Biochemist: The target is a DUF465 domain-containing protein: MAELLEENLGAEIERLVAEHRRYSQRLEELMGKPYLSAEEQMEEVRMKKLKLHAKDLISALEHRAAAVA

The starting antibody Fv, numbered sequentially along each chain, is: VH: QVQLQESGPGLVKPSETLSLTCTVSGYSSSSLFSLGWIRQPPGKGLEWIGSIFLGSSTYYNPSLKTRVTISVDTSKNQFSLKLSSVTAADTAVYYCARGDLKVDLERSVFVLTSVIWGQGTMVTVSS VL: QSALTQPPSASGSPGQSVTISCTGTSSNIGRYDSVSWYQQHPGKAPKLMIYEVSKRPSGVPDRFSGSKSGNTASLTVSGLQAEDEADYYCSSLAGSSTWVFGGGTKLTVL

Structure prediction before any mutation:
């Protein structure tokens, strides 16, 4: 049971890391532009929030995955 | 301490499927890890074949991807390699390995923190 | 042909230092802090000597050190000893979940 729970935890971490990568790539793309439209400025704020949320979840889950049960 | 041992036929005929099993024993304190296959042709260097993350995601060397399948049998503490349509170029020592992982958030990837290798098994592709 | 370029050989006398290079691209070594170094004695499985560019696993002596600059990683073996004679391989991430190795360097202790 504990190993199966930890396997599900690993899959969730992997999914969140992929989401974090997607947000990071979009932010890099926006930062490479000479100026941002109003829509792009709103998107930048949203991507920063989503990236931060994913980071917090990854950190919490990684600590749990590293712990000895 | 984790220990790995490869097993399978040492001789495979051309065009057939190479099939190997790795038996994993012992326990690590980390539950975030990958299981992988690496090969080394005689007198040559190491080549990563592919890995399976403990979430059932598989990743393969692009040069081999169409011919490779890696799978896990958790009930037997084993994972396997199947390499189809083999030729003499697939003659090599095949190693299995376990790598502990951590997240590198700056680059949004997993990186290895520890790697334990099996002893290797020679597979010859010959008629 | 290896994705990462290493010199085919290197040598040094006991007590000296030797540096082995591992050159990749901005898509692998230059992108990620994931360089590992492996030592392989004849007939044996590789052994991890360095991970994450510069970190040593427990039990690896501090005379083994790693670094990188741009697209090139380096393994330095100081205080060279006879048992350091072996093949050395570097590895790196080459994509978000794919790995590549160098072609290997035969280290000879003179």
């Amino acid at each position: 049971m504990a190993e199966l729970l930890e396997e599900n935890l690993g899959a969730e971490i992997e999914r969140l890391v992929a989401e974090h990568r997607r947000y990071s790539q979009r932010l890099e793309e926006l930062m490479g532009k000479p100026y941002l439209s109003a829509e792009e400025q709103m998107e930048e704020v949203r991507m920063k929030k989503l990236k931060l949320h994913a980071k917090d979840l990854i950190s919490a889950l990684e600590h749990r995955a590293a712990a000895v049960a | 301490q984790v220990q790995l041992q490869e097993s399978g036929p040492g001789l495979v005929k051309p065009s057939e499927t190479l099939s190997l099993t790795c038996t994993v024993s012992g326990y690590s304190s980390s539950s975030l890890f990958s299981l992988g296959w690496i090969r080394q042709p005689p007198g040559k260097g190491l080549e990563w074949i592919g890995s399976i993350f403990l979430g059932s995601s598989t990743y393969y060397n692009p040069s081999l991807k169409t011919r490779v399948t890696i799978s896990v049998d958790t009930s037997k503490n084993q994972f396997s390699l199947k390499l189809s349509s083999v030729t003499a170029a697939d003659t090599a020592v095949y190693y299995c390995a376990r790598g502990d992982l951590k997240v590198d958030l700056e680059r949004s990837v997993f990186v290895l923190t520890s790697v334990i290798w099996g002893q290797g098994t020679m597979v010859t592709v010959s008629s | 042909q290896s994705a990462l370029t290493q010199p085919p050989s290197a040598s040094g006398s006991p007590g000296q230092s030797v540096t082995i290079s591992c050159t990749g691209t901005s898509s692998n070594i230059g992108r990620y802090d994931s360089v590992s170094w492996y030592q392989q004695h004849p007939g044996k499985a590789p052994k991890l000597m360095i991970y994450e560019v510069s970190k040593r696993p427990s039990g690896v002596p501090d005379r083994f050190s790693g670094s990188k600059s741009g697209n090139t990683a380096s393994l330095t073996v100081s205080g060279l000893q006879a048992e350091d004679e072996a093949d050395y391989y570097c590895s790196s991430l080459a994509g978000s979940s794919t790995w590549v190795f160098g072609g290997g360097t035969k280290l000879t202790v003179l």

Structural biologist: The structures and all effects on binding are model predictions, with no measurements behind them.

Biochemist: The first mutant combines HC Ser31Lys, Leu54Val and Lys102Gln. Ser31 sits against target Glu6 and hydrogen-bonds to the Ala65 backbone. Leu54 grazes target Glu7, Gly10 and Ala11, and Lys102 grazes Glu62. What is the verdict?

Structural biologist: Detrimental, by prediction, so the starting design remains our template. HC Lys31 rests on target Val68, Val54 only brushes Ala11, and Gln102 has no stable contact. The lost hydrogen bond may matter, but the three effects cannot be separated.

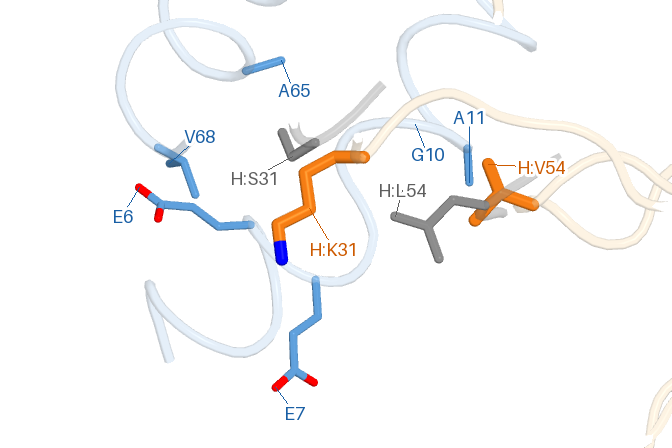
HC Ser31Lys and Leu54Val near target Glu6, Ala11, Ala65 and Val68, with old side chains gray, new ones orange and target residues blue. Each close-up shows one of several predicted models, with close polar atoms joined by dashes; the text counts only contacts that most of the models share.

Biochemist: Next are HC Leu35Trp, Leu54Phe and Ser114Gly. Only Leu54 reaches the target, and lightly. Could they cost the binder some grip?

Structural biologist: No, the predicted grip tightens, and this becomes the template. HC Phe54, in CDR-H2, lies against target Gly10, Ala11 and Glu14. Glycine and alanine leave a shallow helical surface that could suit a flat ring. Trp35 and Gly114 make no lasting contact, though either might contribute indirectly.

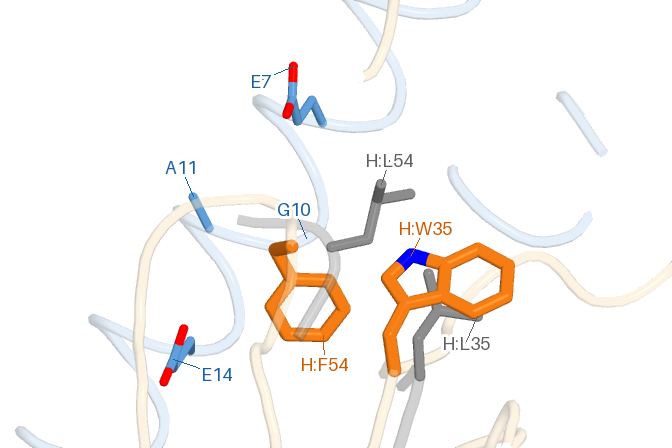
HC Leu54Phe and Leu35Trp, with target Glu7, Gly10, Ala11 and Glu14.

Biochemist: HC Phe53 skims target Glu14, while Ser57 and Tyr59 hydrogen-bond to it. Do Phe53Ser, Ser57Gly and Tyr59Arg make the binder less effective?

Structural biologist: Yes, far less in the prediction, which finds no reliable pose. Both hydroxyls that held the target carboxylate are gone, and arginine's positive charge apparently cannot rescue the combination.

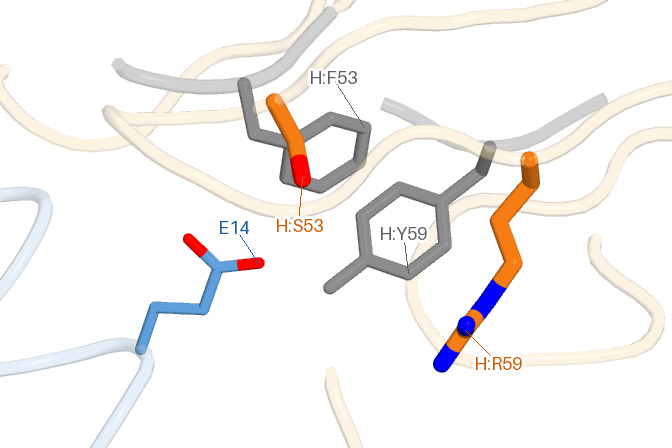
HC Tyr59Arg and Phe53Ser near target Glu14, with the mutant overlaid on the template's pose.

Biochemist: Would you expect HC Leu32Pro, Gly55Arg and Tyr59Phe to help? Leu32 rests on target Ile13, Gly55 is just within reach of Glu7, and Tyr59 bonds to Glu14.

Structural biologist: No, they should greatly hinder engagement, and the binder's placement is again uncertain. Phenylalanine lacks the bonding hydroxyl, while adding proline or removing glycine could distort the loops.

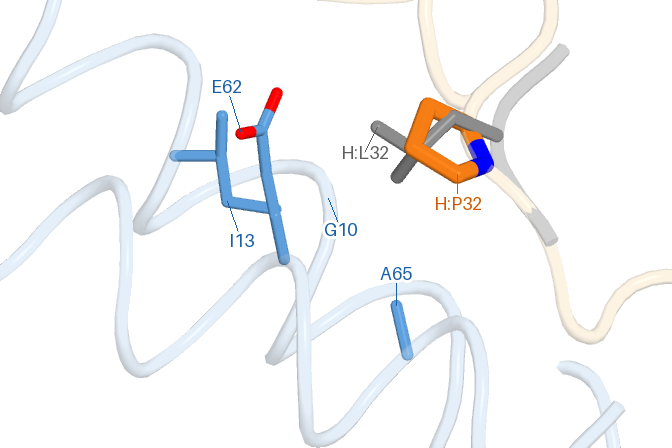
HC Leu32Pro, with target Gly10, Ile13, Glu62 and Ala65.

Biochemist: HC Phe54 covers target Gly10, Ala11 and Glu14, and LC Ser96 leans on target Arg21. Are HC Phe54Ile and LC Ser96Arg bad news?

Structural biologist: Yes, very bad news for predicted binding. HC Ile54 keeps only target Gly10, although HC Phe53 settles against Glu14. LC Arg96 brings its positive charge close to target Arg21. Both reduced coverage and repulsion are plausible causes.

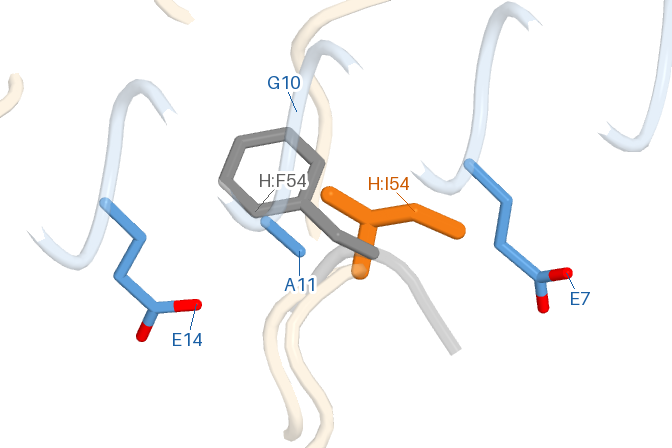
HC Phe54Ile, with target Glu7, Gly10, Ala11 and Glu14.

Biochemist: HC Ser31, in CDR-H1, now lies against target Ala65. Your verdict on Ser31Leu alone?

Structural biologist: It is predicted to be detrimental. HC Leu31 touches target Ala65 and Val68, but HC Phe54 loses Ala11. Extra bulk here may disturb the neighboring fit.

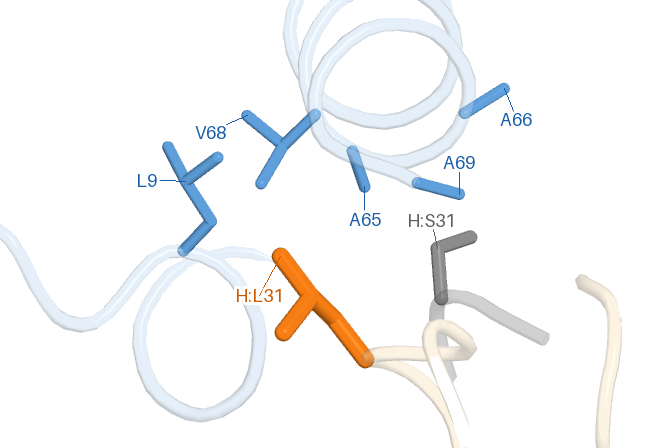
HC Ser31Leu, with target Leu9, Ala65, Ala66, Val68 and Ala69.

Biochemist: HC Ser29 and Ser30 only graze target Ala69. Could Ser29Asn and Ser30Leu loosen the grip?

Structural biologist: No, the modelled grip tightens, and both enter the template. HC Asn29 skims target Glu6, and Leu30 has no firm contact, but the pose shifts. HC Ser31 moves from target Ala65 to Glu7, HC Leu32 trades Ile13 for Leu9 and Val68, and HC Phe54 leaves Ala11. The benefit may come from reseating the loop.

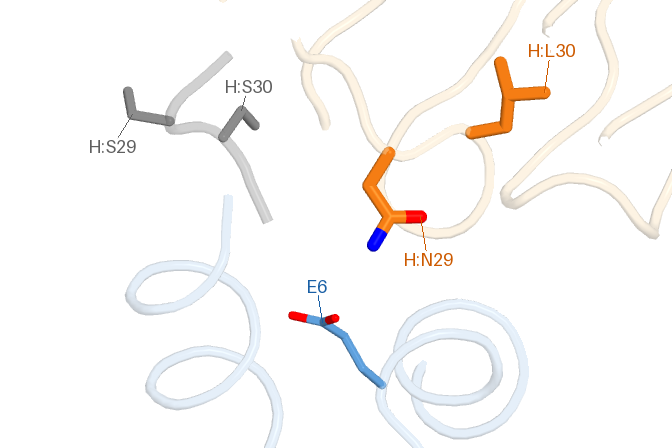
HC Ser29Asn and Ser30Leu near target Glu6, with the earlier binder overlaid on the new pose.

Biochemist: HC Leu32 now nestles against target Leu9, Val68 and Ala69, while LC Ser96 hardly reaches target Arg21. Do HC Leu32Asn and LC Ser96Asp reduce effectiveness?

Structural biologist: Yes, predicted binding falls sharply. LC Asp96 forms a salt bridge with target Arg21, but HC Asn32 has no steady partner. A polar amide probably suits that hydrophobic patch poorly, though the aspartate's own effect is unknown.

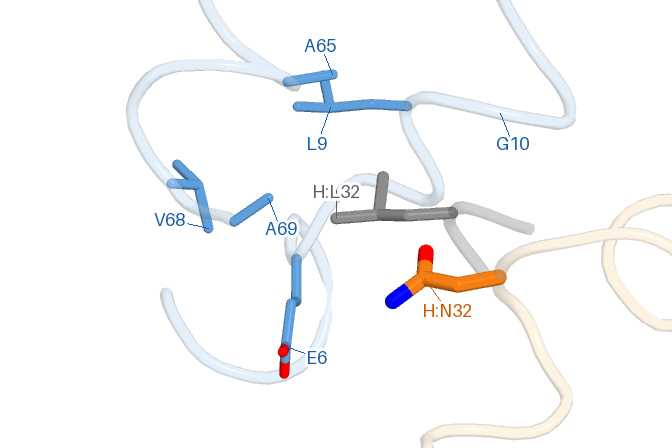
HC Leu32Asn, with target Glu6, Leu9, Gly10, Ala65, Val68 and Ala69.

Biochemist: HC Phe54 still covers target Gly10 and Glu14. Should Phe54Leu help engagement?

Structural biologist: No, it should hinder it considerably. HC Leu54 keeps only target Gly10, and the pose shifts. HC Ser31 loses target Glu7, and HC Leu32 swaps Leu9 and Val68 for Glu62. This single replacement suggests that hydrophobicity is insufficient without the ring's broad face.

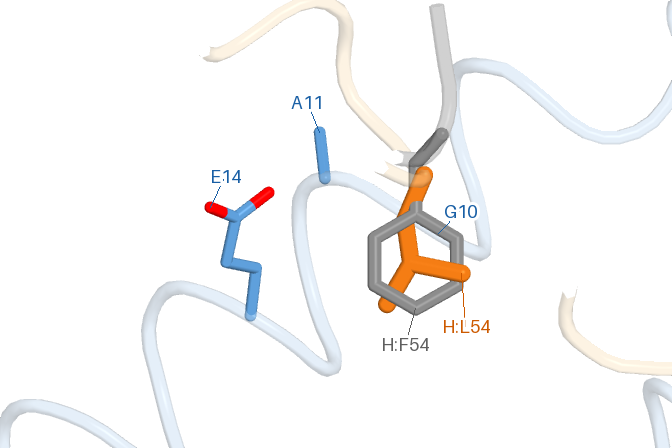
HC Phe54Leu, with target Gly10, Ala11 and Glu14.

Biochemist: HC Asn29 brushes target Glu6, Ser31 meets Glu7, and Leu32 occupies its hydrophobic patch. Are Asn29Val, Ser31Asn and Leu32Phe bad news?

Structural biologist: Yes, the prediction is much worse. HC Val29 and Asn31 make no stable contacts, and Phe32 lies on target Gly10 and Ala65 instead. The loop may accommodate these larger residues at 31 and 32 poorly.

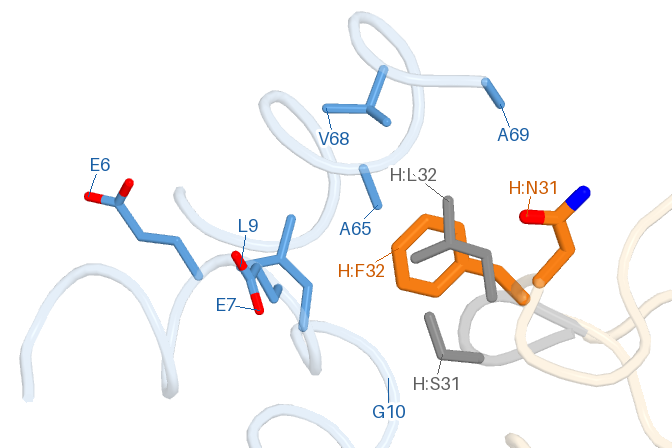
HC Leu32Phe and Ser31Asn, with target Glu6, Glu7, Leu9, Gly10, Ala65, Val68 and Ala69.

Biochemist: HC Phe33 makes only glancing contact with target Ala69. What is the verdict on Phe33Leu?

Structural biologist: Strongly detrimental in the model. HC Leu33 has no lasting contact, and neighboring Leu32 loses target Leu9, Val68 and Ala69. The ring may support the loop's shape despite scarcely touching the target.

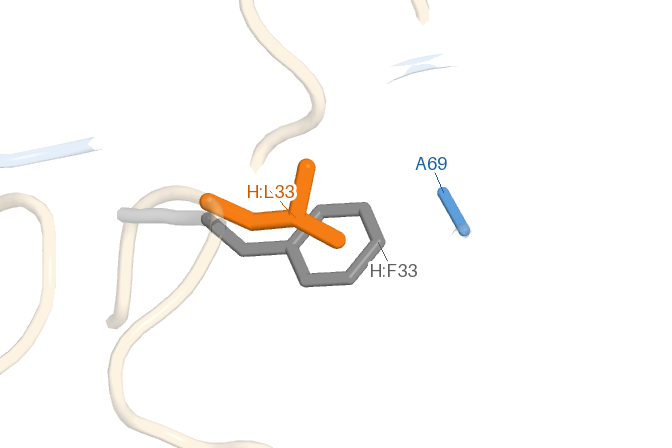
HC Phe33Leu, with target Ala69.

Biochemist: HC Leu105, in CDR-H3, fits against target His20, Lys55 and Ile58. Could Leu105His cost some grip?

Structural biologist: Yes, the predicted grip loosens drastically, leaving no dependable pose. Leucine probably suits target Ile58 and the hydrocarbon stem of Lys55 much better than a polar imidazole does.

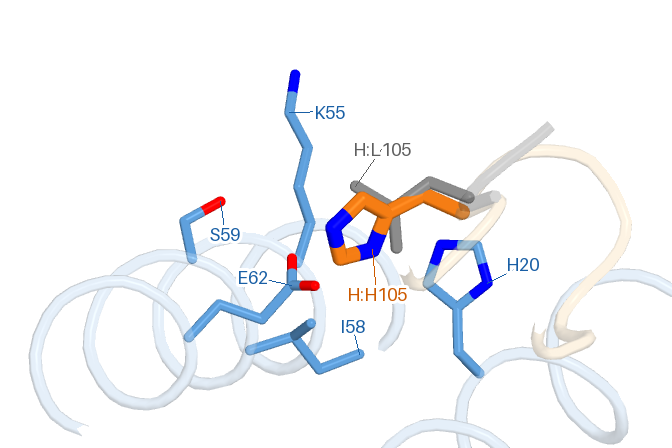
HC Leu105His near target His20, Lys55 and Ile58, with the mutant overlaid on the template's pose.

Biochemist: Back to HC Phe54, on target Gly10 and Glu14. Does Phe54Ser make the binder less effective?

Structural biologist: Yes, much less, as computed. HC Ser54 only skims those residues. HC Ser31 loses target Glu7, and HC Leu32 trades Leu9 and Val68 for Ile13. The HC Gly55 backbone gains a hydrogen bond to target Glu14, and LC Ser96 settles on Arg21, but these apparently cannot replace the ring.

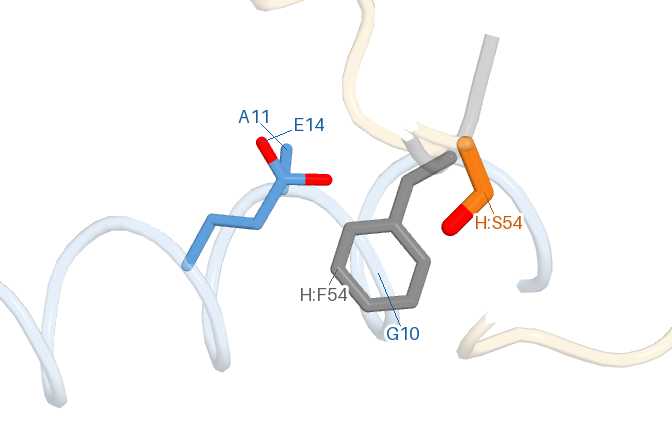
HC Phe54Ser, with target Gly10, Ala11 and Glu14.

Biochemist: HC Tyr27 hydrogen-bonds to the target Val68 backbone, Ser31 touches Glu7, and Ser57 bonds to Glu14. Would Tyr27Phe, Ser31Leu and Ser57Lys help?

Structural biologist: No, they are expected to hinder binding badly. HC Phe27 disengages, Leu31 keeps target Glu7, and Lys57 merely rests against Glu14. LC Ser96 gains contact with target Arg21, but HC Leu32 loses Leu9 and Val68, and HC Leu105 loses Lys55. Removing both hydrogen bonds probably contributes.

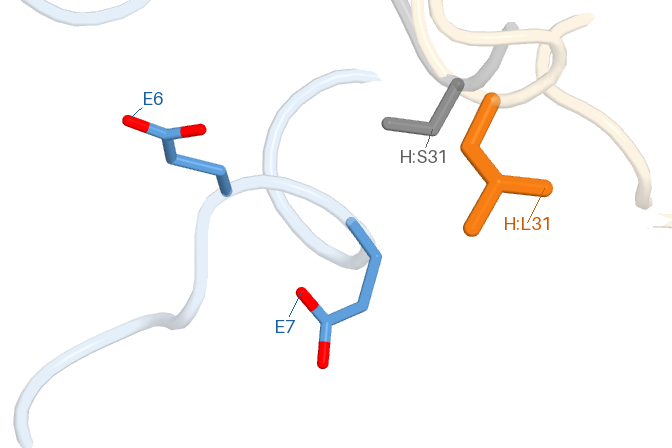
HC Ser31Leu, with target Glu6 and Glu7.

Biochemist: LC Ser96, in CDR-L3, only grazes target Arg21. Is Ser96Val bad news?

Structural biologist: No, it is good news for predicted binding, and it joins the template. LC Val96 packs against target Arg21, plausibly using arginine's nonpolar stem. HC Phe53 loses target Glu14, and HC Leu32 loses Leu9 and Val68, so those contacts seem dispensable here.

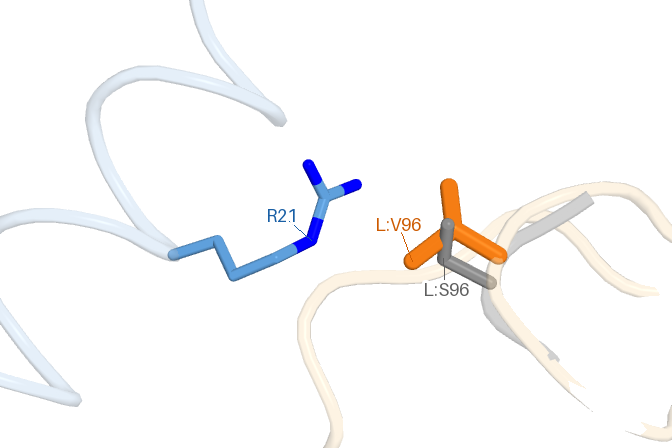
LC Ser96Val, with target Arg21.

Biochemist: HC Ser56 brushes target Ala11 and Glu14, and Ser57 bonds to Glu14. HC Val103 contacts target Val17, Ile58 and Glu62, with a backbone hydrogen bond to Glu62. Your verdict on Ser56Pro, Ser57Ala and Val103Ile?

Structural biologist: Highly detrimental, by prediction. HC Pro56 disengages, Ala57 only grazes target Glu14, and Ile103 touches Ile13, Val17 and Glu62 without the backbone bond. The pose shifts, parting HC Ser31 from target Glu7 and HC Leu105 from Ile58. Lost hydrogen bonds and altered loop fit could both matter.

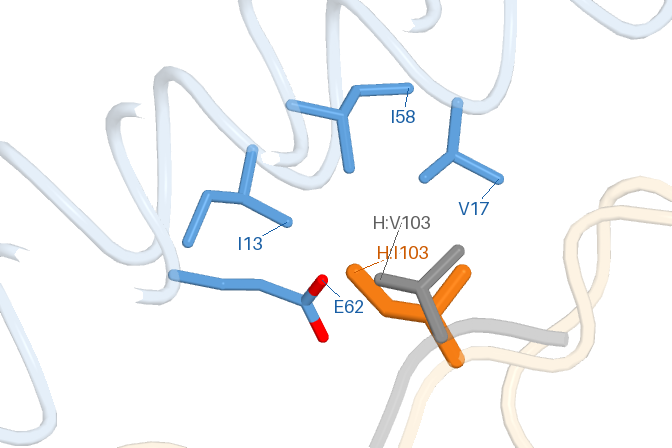
HC Val103Ile, with target Ile13, Val17, Ile58 and Glu62.

Biochemist: Could HC Ser56Gly, Tyr59Ile and Phe110Tyr weaken the grip? Ser56 has those same light contacts, Tyr59 bonds to target Glu14, and Phe110 covers Ile13, Glu14 and Val17.

Structural biologist: Yes, the modelled grip weakens greatly. HC Gly56 skims target Leu5 and Glu14, Ile59 loses contact, and Tyr110 keeps only Val17. The pose shifts, bringing HC Val24 and Tyr27 onto the target's N-terminus while HC Ser31 leaves Glu7. The weakened hold around target Glu14 is a likely cause.

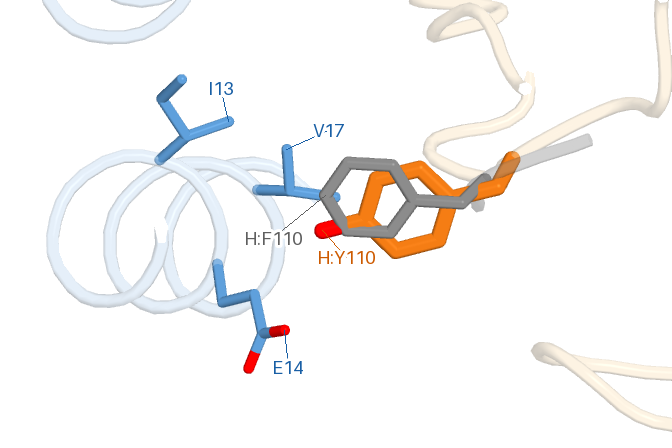
HC Phe110Tyr, with target Ile13, Glu14 and Val17.

Biochemist: HC Ser57 hydrogen-bonds to target Glu14. Does Ser57Thr make the binder less effective?

Structural biologist: No, it is predicted to be about equally effective, and the template keeps serine. HC Thr57 preserves the bond and adds packing against target Glu14, suggesting that the hydroxyl is what counts.

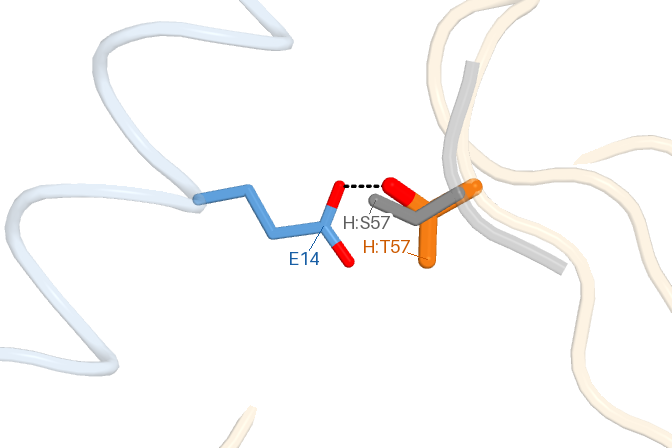
HC Ser57Thr, with target Glu14.

Biochemist: Which design comes out best overall?

Structural biologist: The one carrying HC Ser29Asn, Ser30Leu, Leu35Trp, Leu54Phe and Ser114Gly with LC Ser96Val. It has a confidently modelled interface and far better predicted binding than the start.

Its sequence is: VH: QVQLQESGPGLVKPSETLSLTCTVSGYSNLSLFSWGWIRQPPGKGLEWIGSIFFGSSTYYNPSLKTRVTISVDTSKNQFSLKLSSVTAADTAVYYCARGDLKVDLERSVFVLTGVIWGQGTMVTVSS VL: QSALTQPPSASGSPGQSVTISCTGTSSNIGRYDSVSWYQQHPGKAPKLMIYEVSKRPSGVPDRFSGSKSGNTASLTVSGLQAEDEADYYCSSLAGVSTWVFGGGTKLTVL

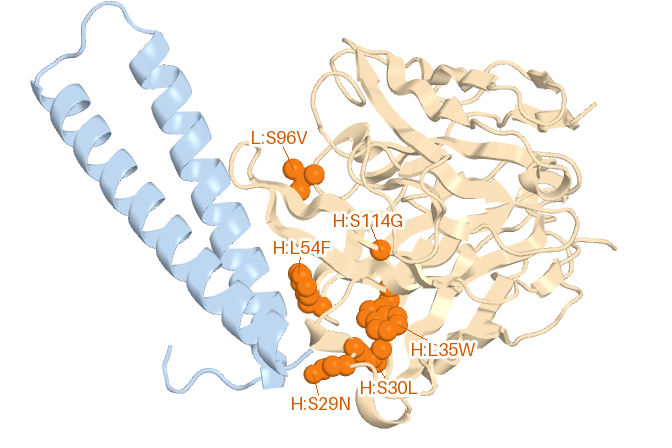
The final complex, with the target pale blue, the binder pale orange and side chains that differ from the start as orange spheres.

Biochemist: So what does this target want from a binder?

Structural biologist: The predictions favor an aromatic ring at HC 54, over target Gly10 and Glu14, with hydroxyls at HC 57 and 59 bonding to Glu14. Serine or threonine serves at 57, while Tyr59 was only ever replaced in combinations.

They also favor a largely hydrophobic CDR-H3 contact surface. HC Val103 meets target Val17, Ile58 and Glu62, HC Leu105 meets His20, Lys55 and Ile58, and HC Phe110 meets Ile13, Glu14 and Val17. Hydrogen bonds run from the HC Val103 backbone to target Glu62, and from HC Ser108 to His20 and Arg21. At the edges, valine at LC 96 suits target Arg21, and a small serine at HC 31 bonds to the target Glu7 backbone.

The predictions argue against losing the rings at HC 33 or 54, adding bulk at HC 31, or putting histidine at HC 105. Less certainly, because those replacements came in groups, they discourage removing the hydroxyls around target Glu14, replacing HC Leu32, or placing a positive charge beside target Arg21.